Mutational analysis of a minibinder against EspC

The target is the excreted virulence factor EspC (type VII ESX diderm) from Nocardioides.

Target sequence: MSYEVQCQTLRTHAQLWNGHADDASAARTTIDPAIGDGDAFGWLAGLNQVSDYYNTWTNAMGVALDDAEKCCRYLNAALVSTANDYDDSDQTVATEMATLDRMIEAS

Starting binder sequence: SKKLLKRLKKFKKNFVKKKKSYEAYQEMFQKMMEEAAEEFEEDDDSEEAAKERIAKIEAMKEAILVFLKIVLTDFEETEEMLEELAEEEE

Co-folded model of the target and the binder:
Amino acid sequence: MSYEVQCQTLRTHAQLWNGHADDASAARTTIDPAIGDGDAFGWLAGLNQVSDYYNTWTNAMGVALDDAEKCCRYLNAALVSTANDYDDSDQTVATEMATLDRMIEAS
Amino acid sequence: SKKLLKRLKKFKKNFVKKKKSYEAYQEMFQKMMEEAAEEFEEDDDSEEAAKERIAKIEAMKEAILVFLKIVLTDFEETEEMLEELAEEEE
């Protein structure tokens, strides 16, 4: 597999993870008004544990979605950085060889 | 590339734990709601409000579970790709 194909594959996967990060962020925003809103079951309040379990569950999911977005953003950045290293490594080697050739000819 | 593969496997493991934790909390909440419903005196206005809230919770549950399934599938695809790249680097 050529370096060009490897770089494109890495960038394609990076796009998947950026999309997942956006989806996690959107989901977190969507559930935000419901987080901790266990008092909305107020007429069920003879069973106070319903409100407490709702709050525990929605808070846990909010934290999980925040963490998911961060993980997906990291994977996107790491895959892009890896692809850039492949590109930079090729350019750096070619540049260094061209520089060495000029120095040898000048000698 | 092997370093990224190890980190990706760790993130995948953490995602599986988050999915299991979410499913456990949801199962517990569902049981609490079923027990609360058994203790109700009938009240038509109160029952309709509770049904609407339960329907909202179920829609939220489905969206989150679909998201987690897609993410876990893509973990496996990215893991496989990185494994192939690591073999070519050796």

All structures, and every rise or fall in binding, are computed predictions that no measurement has confirmed.

The first variant applies Phe29→Met + Asp74→Tyr to the starting binder, the initial reference. Phe29, in helix 1, rests on target Phe41 and Tyr54, while Asp74, in helix 3, lies against target Trp17 and hydrogen-bonds to His20. Computed binding goes down sharply. No reliable complex emerges, so the loss cannot be traced to either mutation.

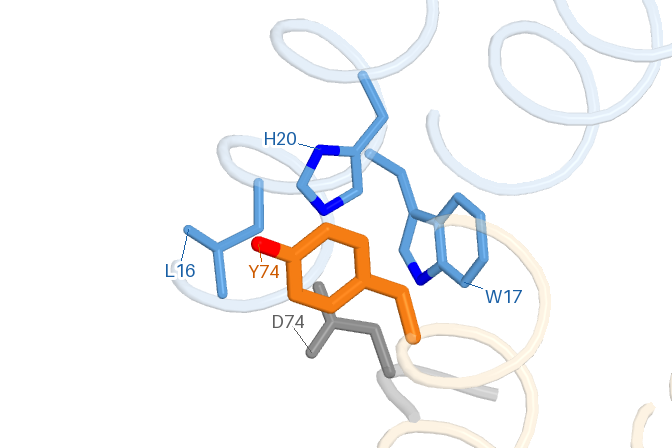
Asp74→Tyr beside target Leu16, Trp17 and His20, with the old side chain gray, the new one orange and target residues blue. These views use one predicted model apiece and draw its polar contacts as dashes; the description keeps to bonds found in a majority of the models.

In Tyr22→Asn + Phe75→Arg + Glu77→Arg, the original tyrosine touches target Trp57 and Met61, the phenylalanine meets target Trp17 and Leu75, and the glutamate grazes target His13. The variant is predicted to bind far worse and cannot be placed with confidence. Removing two aromatic rings from largely nonpolar surfaces is a plausible cause.

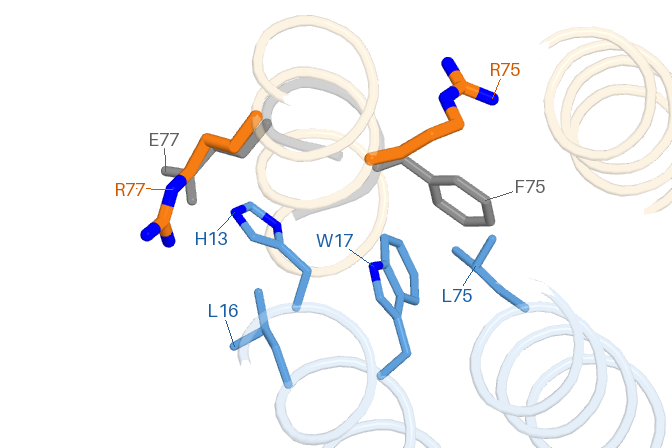
Phe75→Arg + Glu77→Arg near target His13, Leu16, Trp17 and Leu75.

Glu77→Asn + Met81→Gln alters the same glutamate and a methionine lying across target Thr9, Leu10 and His13. The predicted effect is negative. Asn77 still grazes the histidine, but Gln81 loses target Leu10, probably because an amide suits leucine less well than a thioether does.

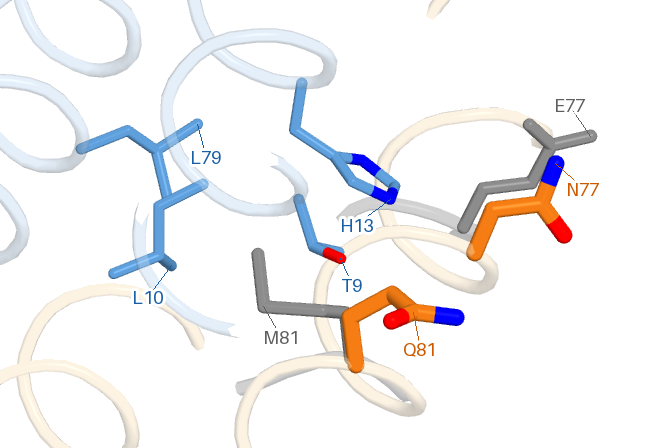
Glu77→Asn + Met81→Gln near target Thr9, Leu10, His13 and Leu79.

Met28→Ile + Glu88→Pro + Glu89→Leu replaces a contact with target Tyr53 and hydrogen bonds to target Gln6 and Tyr86. Computed binding is essentially unchanged, and the reference stays. Ile28 keeps the Tyr53 contact while both hydrogen bonds disappear, suggesting that these bonds at the binder's tip contribute little.

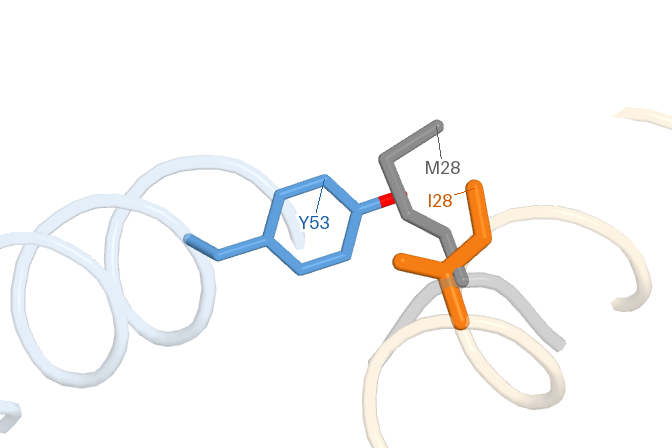
Met28→Ile beside target Tyr53.

Glu39→Asp + Asp74→Leu + Met81→Ile changes a residue skimming target Leu47, along with the partners of target His20 and Leu10. The combination is predicted to be very harmful, leaving no dependable bound structure. Leucine cannot hydrogen-bond to His20 through its side chain, which may be part of the cause.

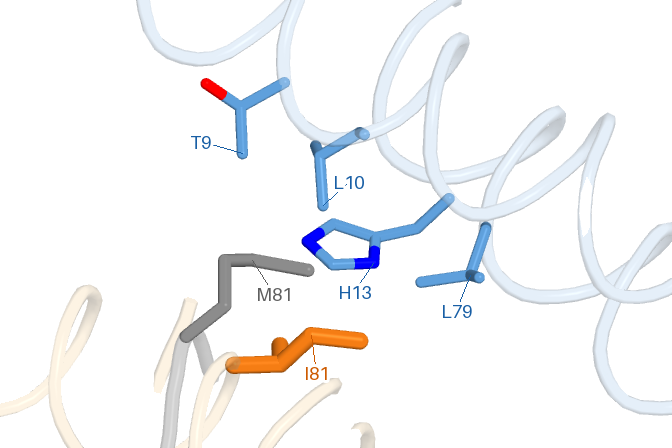
Met81→Ile near target Thr9, Leu10, His13 and Leu79.

Next comes Gln26→Glu + Phe29→Tyr + Phe75→Leu. Gln26 hardly reaches target Trp57, whereas the phenylalanines sit on target Phe41 and Tyr54, and Trp17 and Leu75, respectively. This variant is inferior by the score. Glu26 and Tyr29 both settle on target Trp57, the tyrosine leaving its former partners, and the new leucine retains only target Trp17. The added hydroxyl and the smaller leucine may each spoil a nonpolar fit.

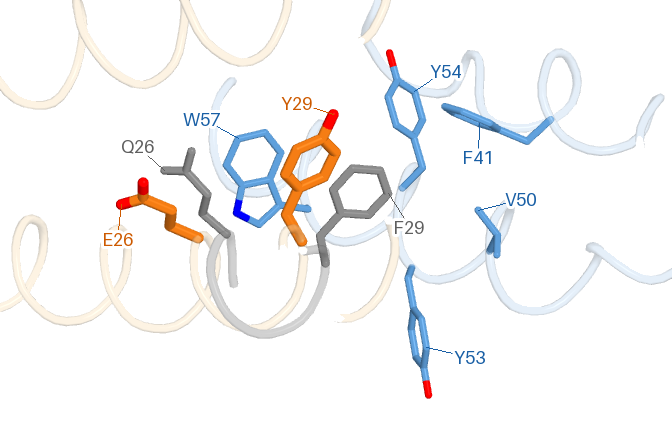
Gln26→Glu + Phe29→Tyr near target Phe41, Val50, Tyr53, Tyr54 and Trp57.

Arg53→Ser + Ile57→Leu + Phe67→Glu falls within helix 2. Arg53 touches target Ala40; Ile57 meets target Phe41, Tyr54 and Trp57; and Phe67 spans target His20, Asp23, Ala24 and Leu65. Computed binding goes down. Ser53 touches target Phe41, but Leu57 keeps only Trp57 and Glu67 only Ala24, so thinner hydrophobic packing is the likely cost.

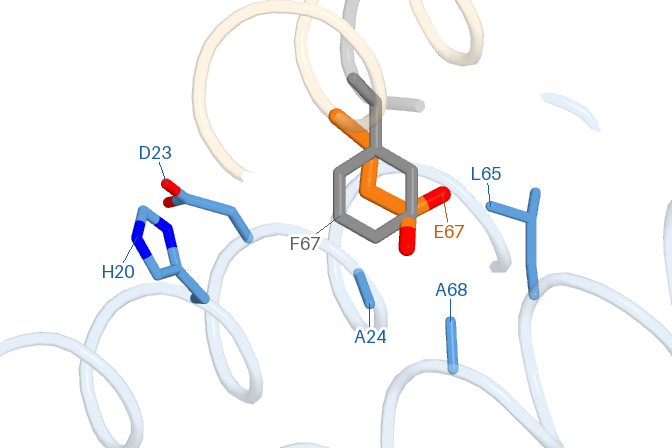
Phe67→Glu near target His20, Asp23, Ala24, Leu65 and Ala68.

In Leu8→Phe + Met32→Leu + Met33→Leu, the old leucine brushes target Leu75, Met32 lies on target Tyr53, and Met33 reaches target Phe41, Leu44 and Val50. The predicted effect is neutral, and the mutations are not kept. Phe8 engages target Trp17 and Leu75, perhaps offsetting the new leucines, which make glancing contact at most.

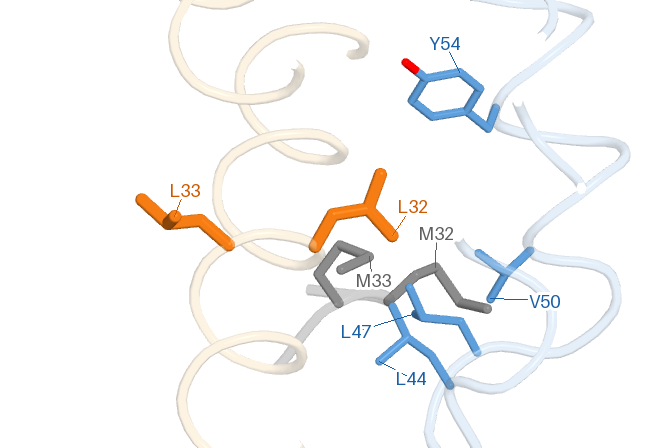
Met32→Leu + Met33→Leu near target Leu44, Leu47, Val50 and Tyr54, with the old binder superimposed on the new pose.

Tyr22→Trp + Ala36→Pro + Arg53→Lys affects the tyrosine on target Trp57 and Met61, an alanine just reaching target Leu47, and the arginine on target Ala40. By the score it is level with the reference, which stands. The binder shifts: Trp22 meets target Ala68, Cys71 and Cys72, and Lys53 forms a salt bridge with target Asp37. Packing lost elsewhere may cancel these gains.

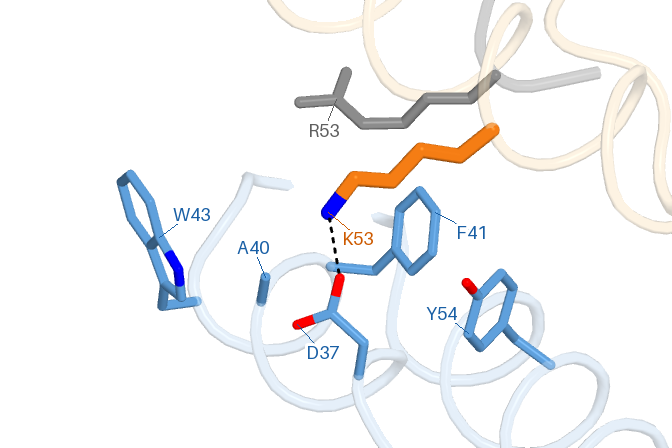
Arg53→Lys near target Asp37, Ala40, Phe41, Trp43 and Tyr54.

Leu68→Tyr + Val71→Asp changes a leucine without a lasting target partner and a loop valine resting on target Trp17 and His20. Computed binding goes up greatly, and this variant becomes the reference. Neither new residue touches the target consistently, so direct contacts do not explain the gain. The effect may be indirect, since helix 1 trades several contacts, with Phe11 reaching target Cys72 and Tyr22 hydrogen-bonding to the backbone of target Ala60.

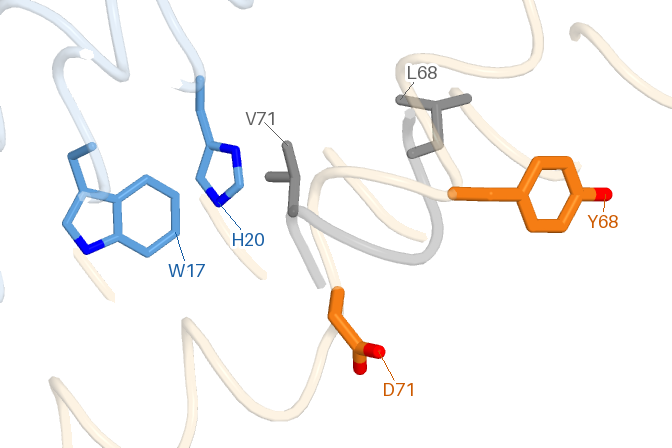
Leu68→Tyr + Val71→Asp with target Trp17 and His20.

Arg53→Ile + Leu85→Met follows. Arg53 now lies along target Ala40, Phe41 and Trp43 and hydrogen-bonds to the Ala40 backbone, while Leu85 touches target Gln6, Leu10 and Tyr86. The variant is predicted to bind worse. Both replacements keep their neighbours, but the hydrogen bond goes and binder Tyr25, Met33 and Ile57 lose some packing, which together may account for the decline.

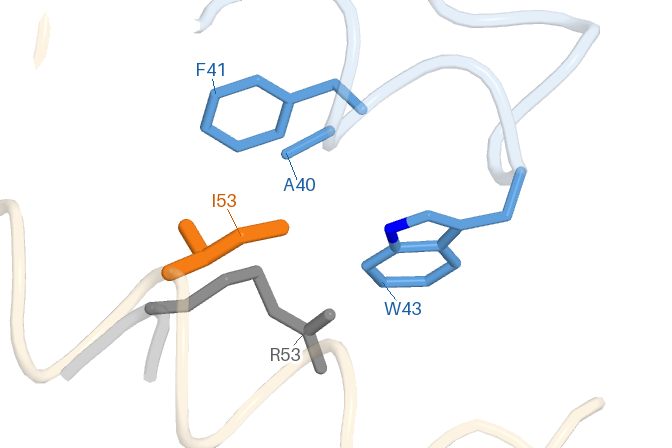
Arg53→Ile beside target Ala40, Phe41 and Trp43.

Phe29→Ile + Leu82→Met exchanges a ring now surrounded by target Phe41, Val50, Tyr53, Tyr54 and Trp57, and a leucine skimming target Leu10 and Leu79. The pair is predicted to be harmful. Ile29 reaches only Tyr53 and Trp57, and seems too small to fill this aromatic pocket.

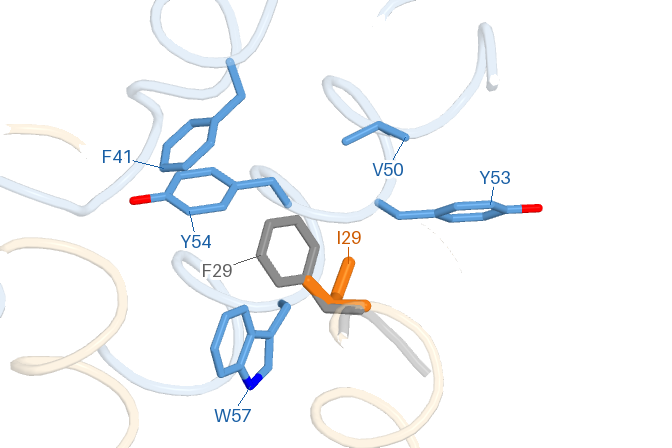
Phe29→Ile among target Phe41, Val50, Tyr53, Tyr54 and Trp57.

In Glu42→Leu + Phe75→Asp + Glu77→Asp, the old residues touch target Leu44, Trp17 and, faintly, His13. The predicted effect is strongly negative, with no trustworthy placement of the binder. A carboxylate is probably a poor substitute for a ring against tryptophan.

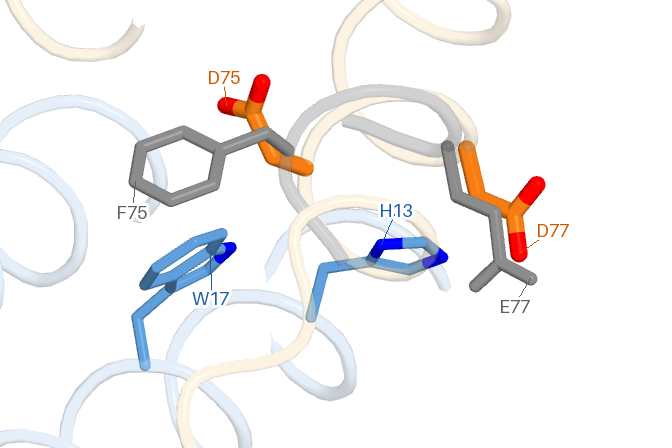
Phe75→Asp + Glu77→Asp near target His13 and Trp17.

Tyr22→Val + Arg53→Ile + Lys56→His replaces the residues hydrogen-bonded to the target backbone at Ala60 and Ala40, plus a lysine salt-bridged to target Asp37. The variant is superior by the score and becomes the reference. Val22 sits on target Ala60 and Met61, and Ile53 on target Ala40 and Phe41. His56 hydrogen-bonds to Asp37 and adds packing on target Pro33. Since Arg53→Ile also appears in an inferior variant, the benefit may come from its companions or from the combination.

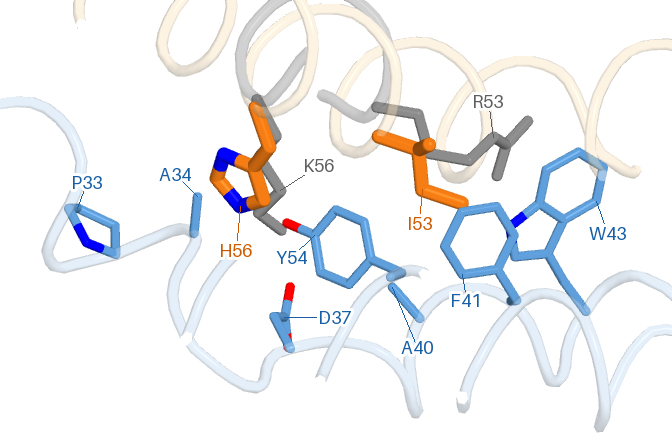
Arg53→Ile + Lys56→His near target Pro33, Ala34, Asp37, Ala40 and Phe41.

With Met33→Trp + His56→Trp + Ile70→Arg, that histidine changes alongside a methionine on target Phe41 and an isoleucine on target His20. Computed binding drops steeply. Trp33 keeps Phe41 and Arg70 gains a salt bridge to target Asp23, but Trp56 touches only target Ala34. Losing the fit against Pro33 and Asp37 may matter, as may the added bulk.

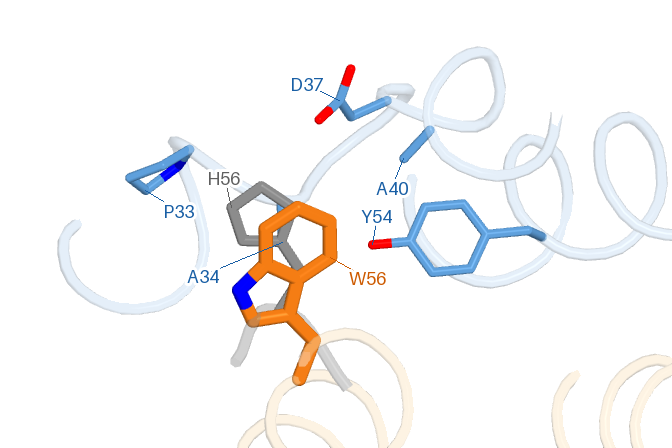
His56→Trp near target Pro33, Ala34, Asp37, Ala40 and Tyr54.

Phe75→Lys + Leu82→Lys substitutes the ring on target Trp17 and the leucine at the edge of target Leu10 and Leu79. The result is far inferior by the score. Neither lysine holds a stable target contact, suggesting that charge is ill suited to this hydrophobic patch.

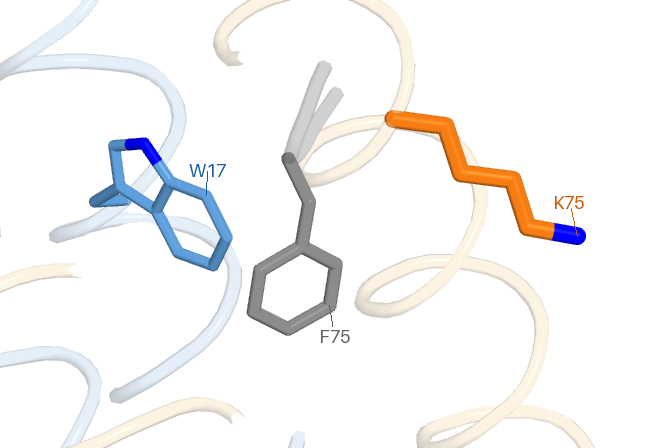
Phe75→Lys with target Trp17.

Ile53→Val + Asp74→Asn involves the isoleucine on target Ala40 and Phe41, and the aspartate that touches target Leu16 and Trp17 and hydrogen-bonds to His20. The mutations are predicted to be harmless, though they are not carried forward. All these contacts persist, implying that position 74 needs hydrogen bonding more than charge.

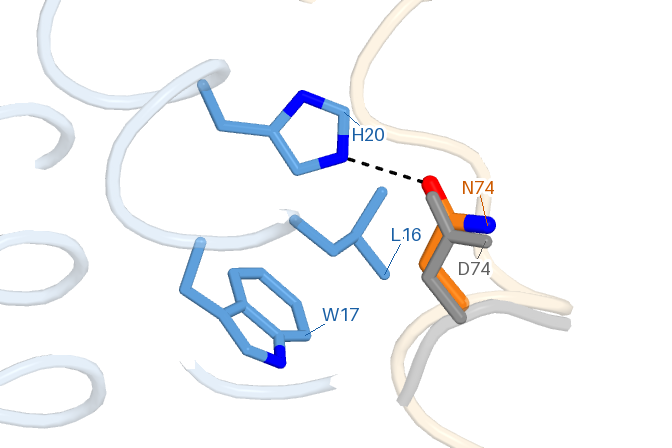
Asp74→Asn beside target Leu16, Trp17 and His20.

Met32→Ile + Ala50→Glu alters a methionine on target Gln49 and Tyr53 and an alanine on target Trp43. Computed binding holds steady, and the reference is retained. Both positions keep their partners and Ile32 adds target Val50, so these sites appear tolerant.

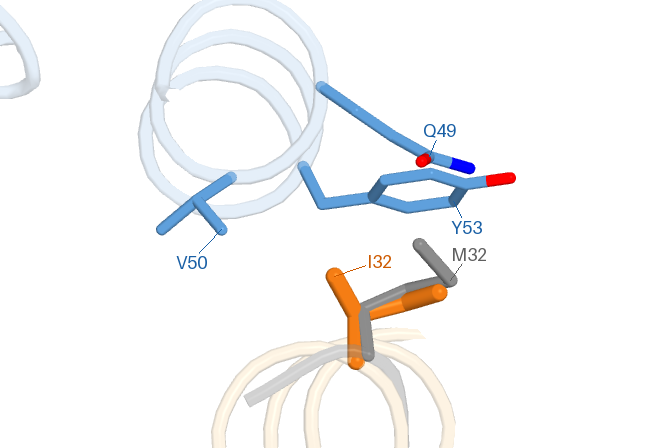
Met32→Ile beside target Gln49, Val50 and Tyr53.

The best design overall carries Tyr22→Val + Arg53→Ile + Lys56→His + Leu68→Tyr + Val71→Asp and is predicted, with a confidently modelled interface, to bind far better than the start.

Final binder sequence: SKKLLKRLKKFKKNFVKKKKSVEAYQEMFQKMMEEAAEEFEEDDDSEEAAKEIIAHIEAMKEAILVFYKIDLTDFEETEEMLEELAEEEE

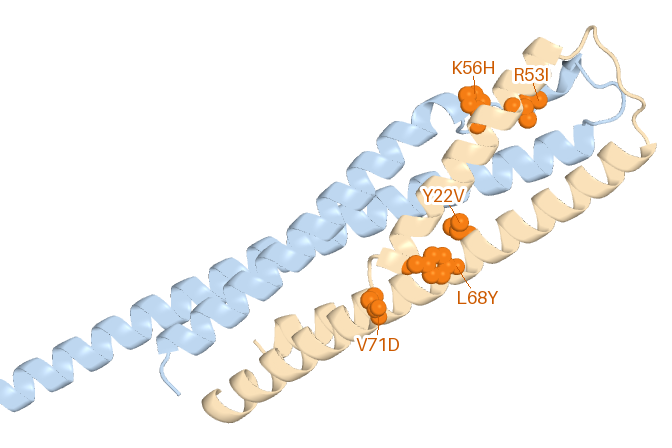
The final complex, with the target pale blue, the binder pale orange and side chains that differ from the start as orange spheres.

The predictions favor a binder that covers two aromatic regions of EspC, although mutations always come in groups and individual roles remain inferred. Phenylalanine is preferred at binder position 29, among target Phe41, Tyr53, Tyr54 and Trp57, and at position 75, against target Trp17. The binder's hydrophobic Ile57, Phe67 and Met81 appear to support these anchors. Favored polar contacts are aspartate or asparagine at 74 for target His20, and histidine at 56 for target Asp37, the latter together with binder Val22 and Ile53. Binder Tyr68 and Asp71 jointly give the largest predicted gain without steady target contact, while positions 28, 32, 50, 88 and 89 accept substitution. The predictions argue against charge at 75, hydrophobic or bulky residues at 74, tryptophan at 56, and even conservative replacement of Phe29.